Mutating a minibinder against an Enterococcus MarR-type protein

The target is an HTH marR-type domain-containing protein from Enterococcus.

Target sequence: MSKKERRLADWLALSQLLASVDSCLEEQLKSEAGLALNEFYVLYFLSVEGAKKMRLQQLQEKMPLSQSALSRLIGRMEDKRCGVIKRHICTDDKRGIYISVTDKGLEKVAAAEQVVDKVLREVFEQQPILAGFYKSKG

Starting binder: MNILEKVSSLVSEFEEIANDPEEREKLFQDFEEIKEAIESKDDKSSSDRLELIIFLKILMRKLASV

Structure prediction before any mutation:
Amino acid sequence: MSKKERRLADWLALSQLLASVDSCLEEQLKSEAGLALNEFYVLYFLSVEGAKKMRLQQLQEKMPLSQSALSRLIGRMEDKRCGVIKRHICTDDKRGIYISVTDKGLEKVAAAEQVVDKVLREVFEQQPILAGFYKSKG
Amino acid sequence: MNILEKVSSLVSEFEEIANDPEEREKLFQDFEEIKEAIESKDDKSSSDRLELIIFLKILMRKLASV
């Protein structure tokens, strides 16, 4: 098998793996943490940001969503009943919409990260294509 | 061949076919950061698995668009 054929085979296998991982994470996050997968990613990206906020444009660059889909997602998450994020408009820059995570949002993502870690540990142990990710102890 | 060697090969493919030098550089830097985190051996205090999954989702999307 040529190097080009191996790269194509790896690409296809990884694409299938990622689809399977997304499906499993979506199911487990909903049942264990009450979050959709994309809601988890919004909270996660904000939580790892030192200021706990970022421009909406920066968040979109990290998300596999159209601008309109992201805007709708942010609107649902901003709902006062949920209370996990807030939208801010910078007074110096009208295009400077910022999204921040609330304390409730941080609590929710911390719990969700435990669910994600459990799923991914199992995936990395069971999927041959992920072999050798860590120089494992055994 | 481990997963990082497989991913490195795919990153090289993207570098060969991508038209935007800034995209190439950012993707390369993001991958180098993941490799450094893994080599630090701080498995229990990091999100290395999740960061690889996120990187792969971005890489696959970029490769499909070229």
């Amino acid at each position: 098998m040529s190097k080009k054929e191996r790269r194509l085979a790896d690409w296809l296998a990884l694409s299938q793996l990622l689809a399977s991982v997304d499906s499993c994470l979506e199911e487990q996050l909903k049942s264990e943490a009450g979050l959709a997968l994309n809601e988890f990613y919004v909270l996660y990206f904000l939580s790892v940001e030192g200021a706990k906020k970022m421009r909406l444009q920066q968040l979109q660059e990290k998300m596999p969503l159209s601008q309109s889909a992201l805007s709708r997602l942010i609107g649902r998450m901003e709902d006062k009943r949920c209370g996990v994020i807030k939208r801010h408009i910078c007074t110096d820059d009208k295009r400077g919409i910022y999204i921040s995570v609330t304390d409730k949002g941080l609590e929710k993502v911390a719990a969700a990260e435990q669910v994600v870690d459990k799923v991914l540990r199992e995936v990395f142990e069971q999927q041959p294509i992920l072999a050798g990710f860590y120089k494992s102890k055994g | 061949m481990n997963i990082l060697e497989k991913v490195s090969s795919l990153v090289s493919e993207f570098e060969e076919i991508a038209n935007d030098p800034e995209e190439r550089e950012k993707l390369f830097q993001d991958f180098e950061e993941i490799k450094e985190a893994i080599e630090s051996k701080d498995d229990k205090s990091s999100s290395d698995r999740l960061e690889l999954i996120i990187f792969l989702k971005i890489l696959m999307r970029k490769l499909a668009s070229v």

All structures and binding outcomes here are computed predictions, untested by experiment.

The first design mutates the binder at S9N, S47R and L63V. S9 and S47 graze target R7 and Y44 respectively, and L63 rests on target W11. Predicted binding is stronger, making this the incumbent, the best design so far and the base for further mutations. R47 forms a salt bridge with target E113, a plausible source of the gain, since N9 finds no steady partner and V63 stays on W11.

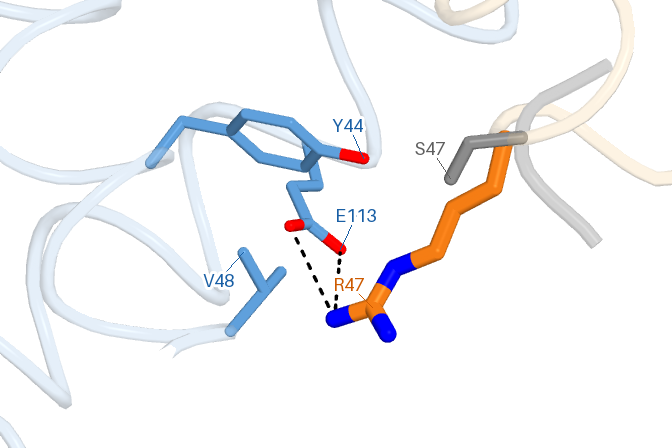
S47R beside target Y44, V48 and E113, with the old side chain gray, the new one orange and target residues blue. In every panel, a dashed line is a polar contact in that particular model; the description keeps to bonds found in a majority of the models.

Next come I53W and K57R. I53 sits against target L18, V21 and F124, while K57 touches L18 and pairs with target D22. The modelled interface deteriorates sharply. W53 reaches more target residues, and R57 keeps the salt bridge and hydrogen-bonds to target Y41. Extra contacts need not mean better fit, and tryptophan may be too bulky here.

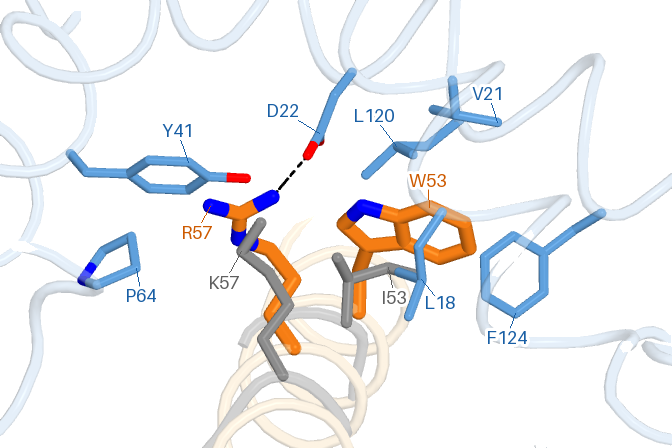
I53W and K57R among target L18, D22, Y41 and F124.

E13Q, L56S and M60D change a glutamate grazing target R7 and two hydrophobic residues covering target W11, L14, S15 and L18. Computed binding goes down steeply. The binder cannot be placed reliably, so its new contacts are unknown, but serine and aspartate probably suit this largely nonpolar patch poorly.

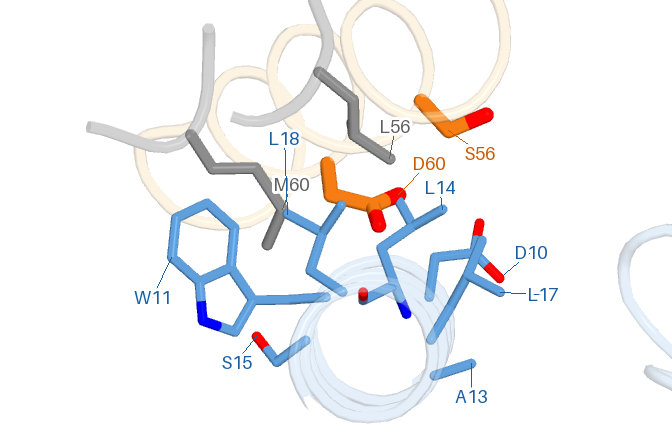
M60D and L56S laid onto the incumbent's pose, near target W11, L14 and L18.

S46G and R49M alter helix 3, where S46 touches target D117 and R49 lies against target L120, R121, F124 and Y134. The pair is expected to enhance affinity and is carried forward. G46 makes a backbone hydrogen bond to D117, and M49 keeps the packing while adding target F133. Removing a positive charge beside R121 likely helps, though neither mutation is tested alone.

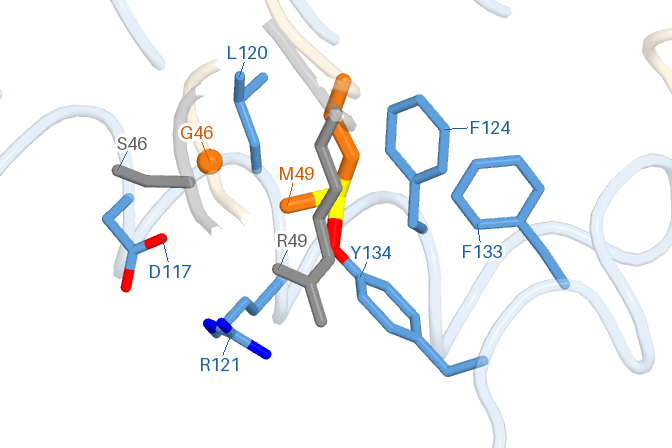
R49M and S46G with target D117, L120, R121 and F124.

The next design carries K44I and A64I. Loop residue K44 contacts target F133 and Y134, and A64 touches target W11. Predicted binding is weaker. I44 keeps F133 but loses Y134, and I64 has no steady partner, so lost aromatic contacts may be the cost.

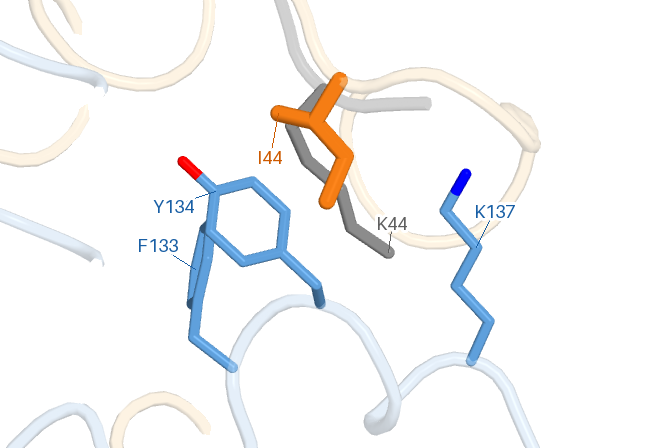
K44I near target F133 and Y134.

R47W and L56I replace the arginine paired with target E113 and a leucine on target L14 and L18. Computed binding is essentially unchanged, and the incumbent stays. W47 spreads over target F40, Y44, E113, V116 and D117, while I56 keeps the leucine's partners. The new packing may roughly repay the lost salt bridge.

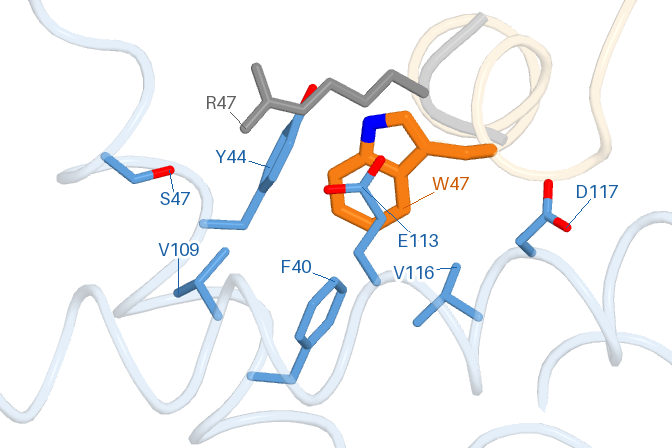
R47W with target F40, Y44, E113 and V116.

A37L, K44V and V63L involve an alanine with no steady target contact, the lysine on target F133 and Y134, and the valine on target W11. The modelled interface improves, giving a new incumbent. L37 still has no partner, V44 keeps F133, and the restored L63 keeps W11. Elsewhere, binder K6 and V7 gain target L14, and N9 hydrogen-bonds to target D10, so better seating of helix 1 may explain the gain.

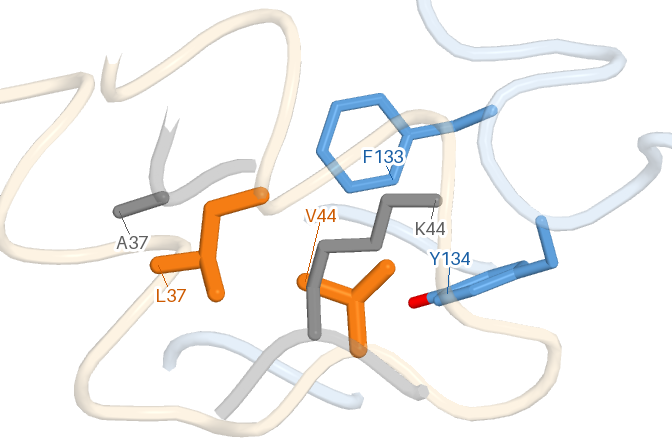
K44V and A37L, with target F133 and Y134.

K41G, I58K and R61M follow. Neither K41 nor I58 has a steady partner, and R61 only brushes target E61, M63 and P64. The set is predicted to diminish binding. K58 hydrogen-bonds to the backbone of target E61, and M61 meets target P64 and L65. Binder L50 and I54, however, lose target Y41 and Y44 respectively, perhaps a poor trade.

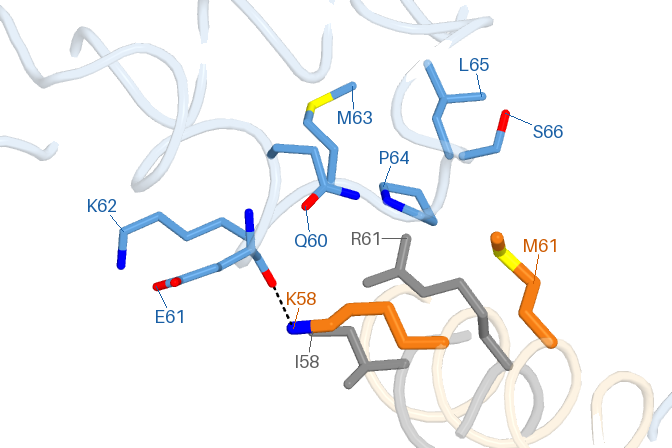
R61M and I58K beside target E61, K62, P64 and L65.

Another design combines K6I, I38L and M60K. K6 forms a salt bridge with target D10, I38 touches target F133, and M60 covers target W11, L14 and S15. Computed binding goes down. L38 keeps F133, but I6 cannot pair with D10, and K60 shifts from L14 to target L18. Either the lost bridge or the charge on a nonpolar surface could be responsible.

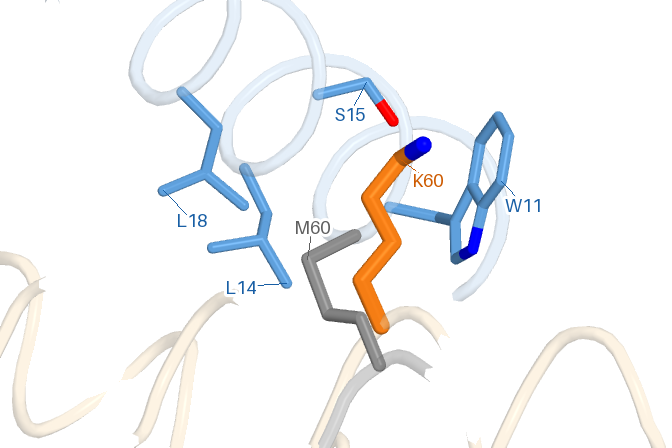
M60K among target W11, L14, S15 and L18.

I3V, D43L and I54A affect three sites: I3 on target L14, L130 and F133, D43 paired with target R121, and I54 on target Y41, Y44 and F45. They are expected to reduce affinity. V3 exchanges L14 for target I129, L43 loses the salt bridge, and A54 hardly reaches the aromatic rings. Each loss may contribute.

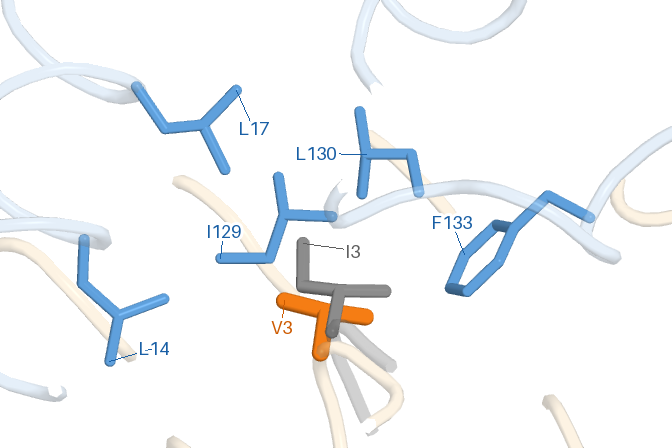
I3V near target L14, I129, L130 and F133.

S12D, L50E and R61K change two residues with only glancing contacts and a leucine nestled among target F40, Y41, Y44, V116 and L120. Predicted binding is much weaker. D12 remains peripheral and K61 hydrogen-bonds to the backbone of target L65, but E50 loses both tyrosines. Burying a carboxylate, which prefers water, is the likeliest penalty.

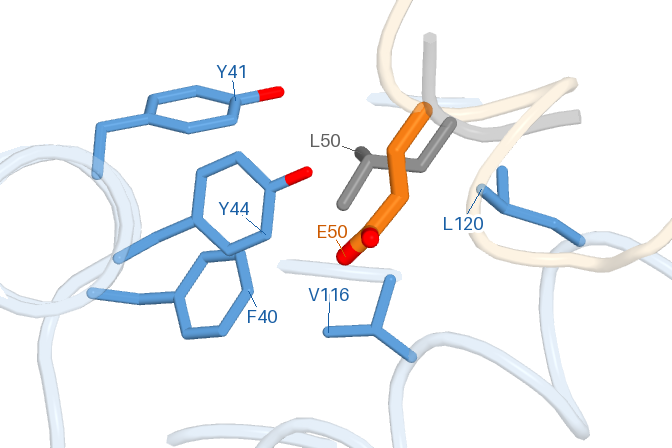
L50E among target F40, Y41, Y44, V116 and L120.

E13D, D42W and I54F come next. E13 touches target R7, D42 skims target Y134, and I54 meets target Y41, Y44 and F45. The modelled interface deteriorates. D13 gains a salt bridge with R7, W42 finds little to touch, and F54 loses Y44. A rigid ring may fit less well than isoleucine.

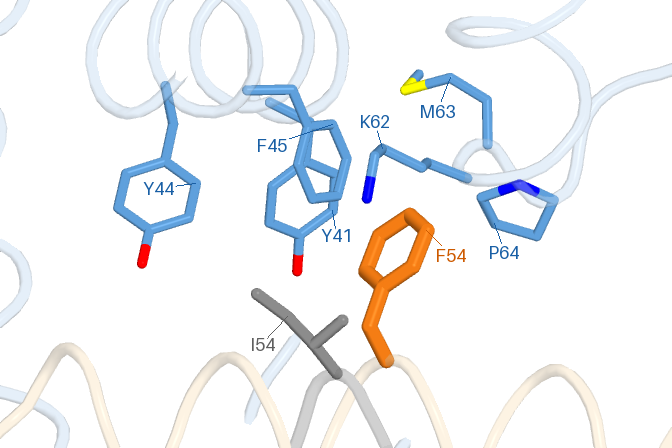
I54F beside target Y41, Y44 and F45.

I3M, S12M and R61S replace the isoleucine on target L14, L130 and F133 and two residues at the fringe of the interface. Computed binding drops greatly. M3 trades F133 for target L17 and I129, while M12 and S61 lack steady partners. Binder K6, N9 and E16 each lose an interaction, suggesting that helix 1 is displaced.

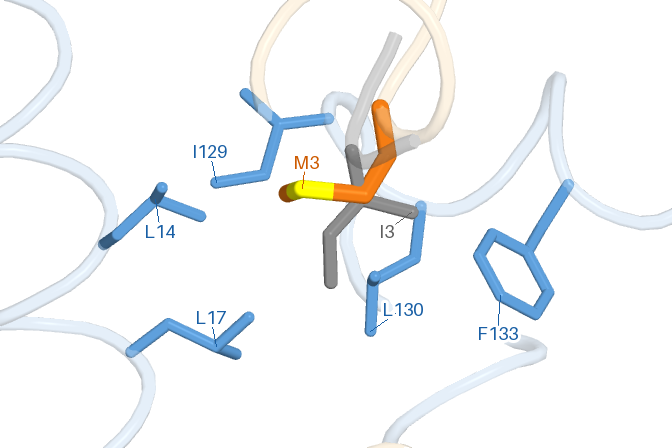
I3M with target L14, L17, I129, L130 and F133.

In the design with M1S, I38V and M49E, the original M1 grazes target F133, I38 rests on it, and M49 lies against target L120, R121, F124 and Y134. Affinity is expected to fall. S1 has no steady contact, V38 keeps F133, and E49 gains a salt bridge with R121. That bridge may not repay placing a charge beside nonpolar residues, and helix 1 also loses contacts with target L14.

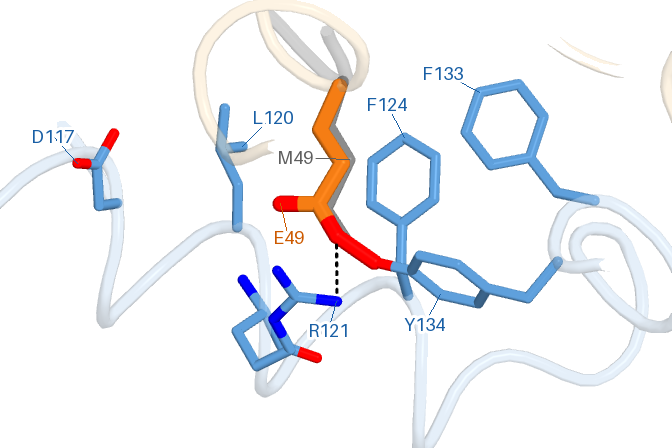
M49E near target L120, R121, F124 and Y134.

M60K and R61M swap out the methionine on target W11, L14 and S15 and its loosely engaged neighbour. They are predicted to diminish binding severely. M61 touches target P64, while K60 leaves L14, as do binder I3, K6 and V7. Lysine may disturb a hydrophobic cluster shared by two binder helices.

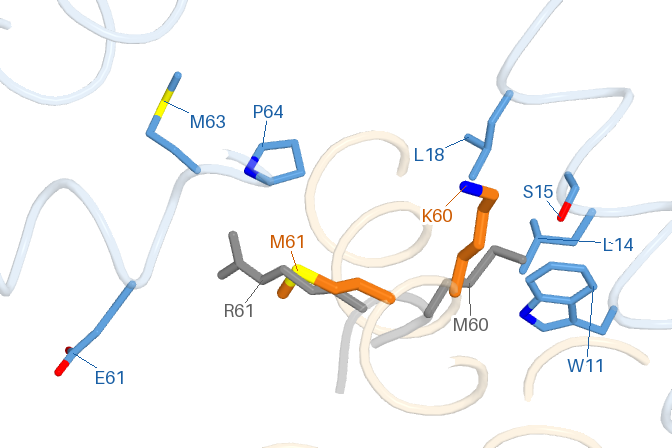
M60K and R61M with target W11, L14, L18 and P64.

K6I and D43I replace the salt-bridge partners of target D10 and R121. Predicted binding weakens. I6 lies against target D10 and I129, and I43 against target F133, packing that apparently cannot make up for the two charge pairs.

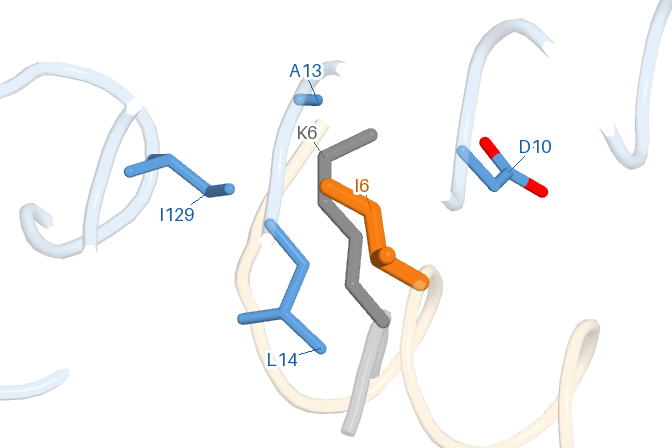
K6I beside target D10, L14 and I129.

I38L, K41G and M60K revisit the isoleucine on target F133, an unengaged loop lysine, and the methionine on target W11, L14 and S15. The modelled interface deteriorates greatly. L38 keeps F133, G41 stays free, and K60 retains the methionine's partners while adding target L18. Yet binder I3, K6 and V7 again lose L14, which suggests that lysine at 60 unsettles the cluster.

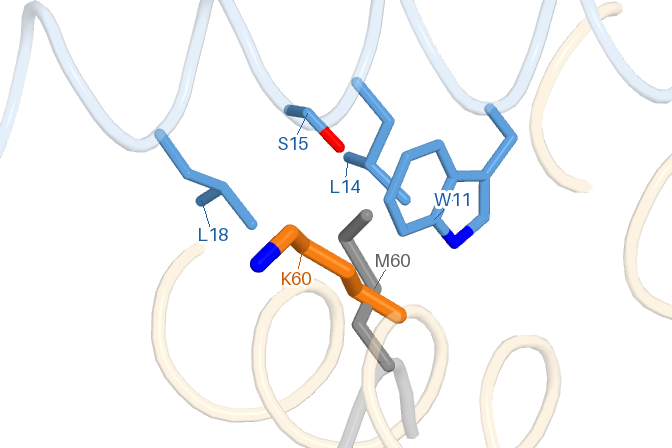
M60K with target W11, L14, S15 and L18.

K6I, E13D and D43I change the residues paired with target D10 and R121, plus the glutamate touching target R7. Computed binding goes down sharply. Both original bridges vanish, D13 pairs with R7, and helix 1 loses some packing on target W11 and L14. Since K6I and D43I alone cost less, the shorter aspartate seems to add a penalty in this background.

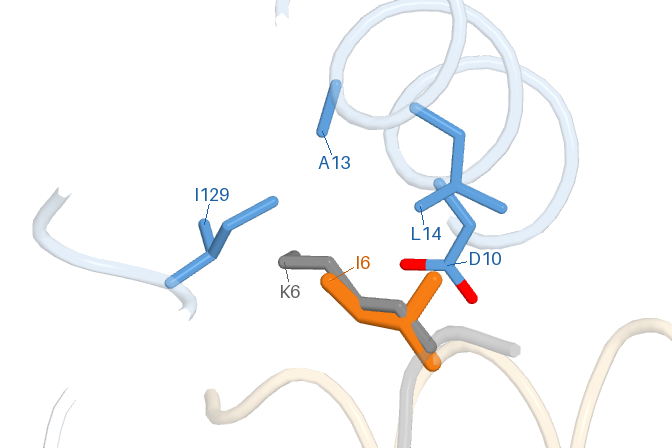
K6I near target D10, A13, L14 and I129.

The best design overall carries S9N, A37L, K44V, S46G, S47R and R49M, and its predicted binding is far stronger than that of the starting binder, with a confidently modelled interface.

Its sequence: MNILEKVSNLVSEFEEIANDPEEREKLFQDFEEIKELIESKDDVSGRDMLELIIFLKILMRKLASV

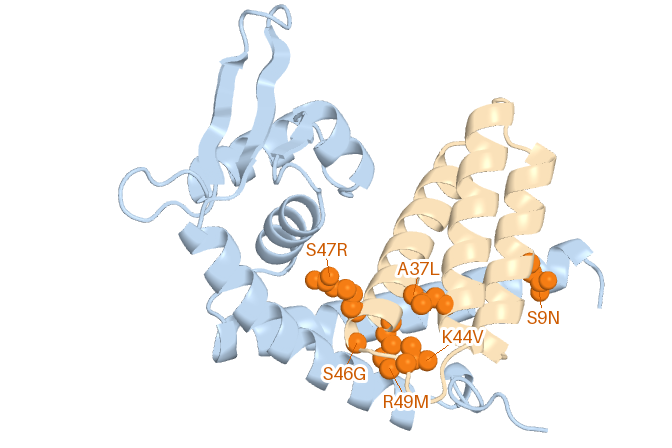
The whole final complex, with the target pale blue, the binder pale orange and side chains that differ from the start as orange spheres.

The predictions favor a binder whose helix 3 presents medium-sized hydrophobic side chains: M49 and I53 toward target F124, L50 and I54 toward target Y41 and Y44, and L56, M60 and L63 over target W11, L14 and L18. Helix 1 completes the cluster around L14 with I3, K6, V7 and L10, while binder I38 and V44 cover target F133.

Around this core, the favored design pairs binder K6, D43, R47 and K57 with target D10, R121, E113 and D22 respectively, and places G46 beside target D117. Because mutations come in groups, single-position lessons remain inferences. The predictions argue against charge at binder positions 49, 50 and 60, tryptophan at 53, alanine or phenylalanine at 54, and hydrophobic replacements for the salt bridges at 6 and 43.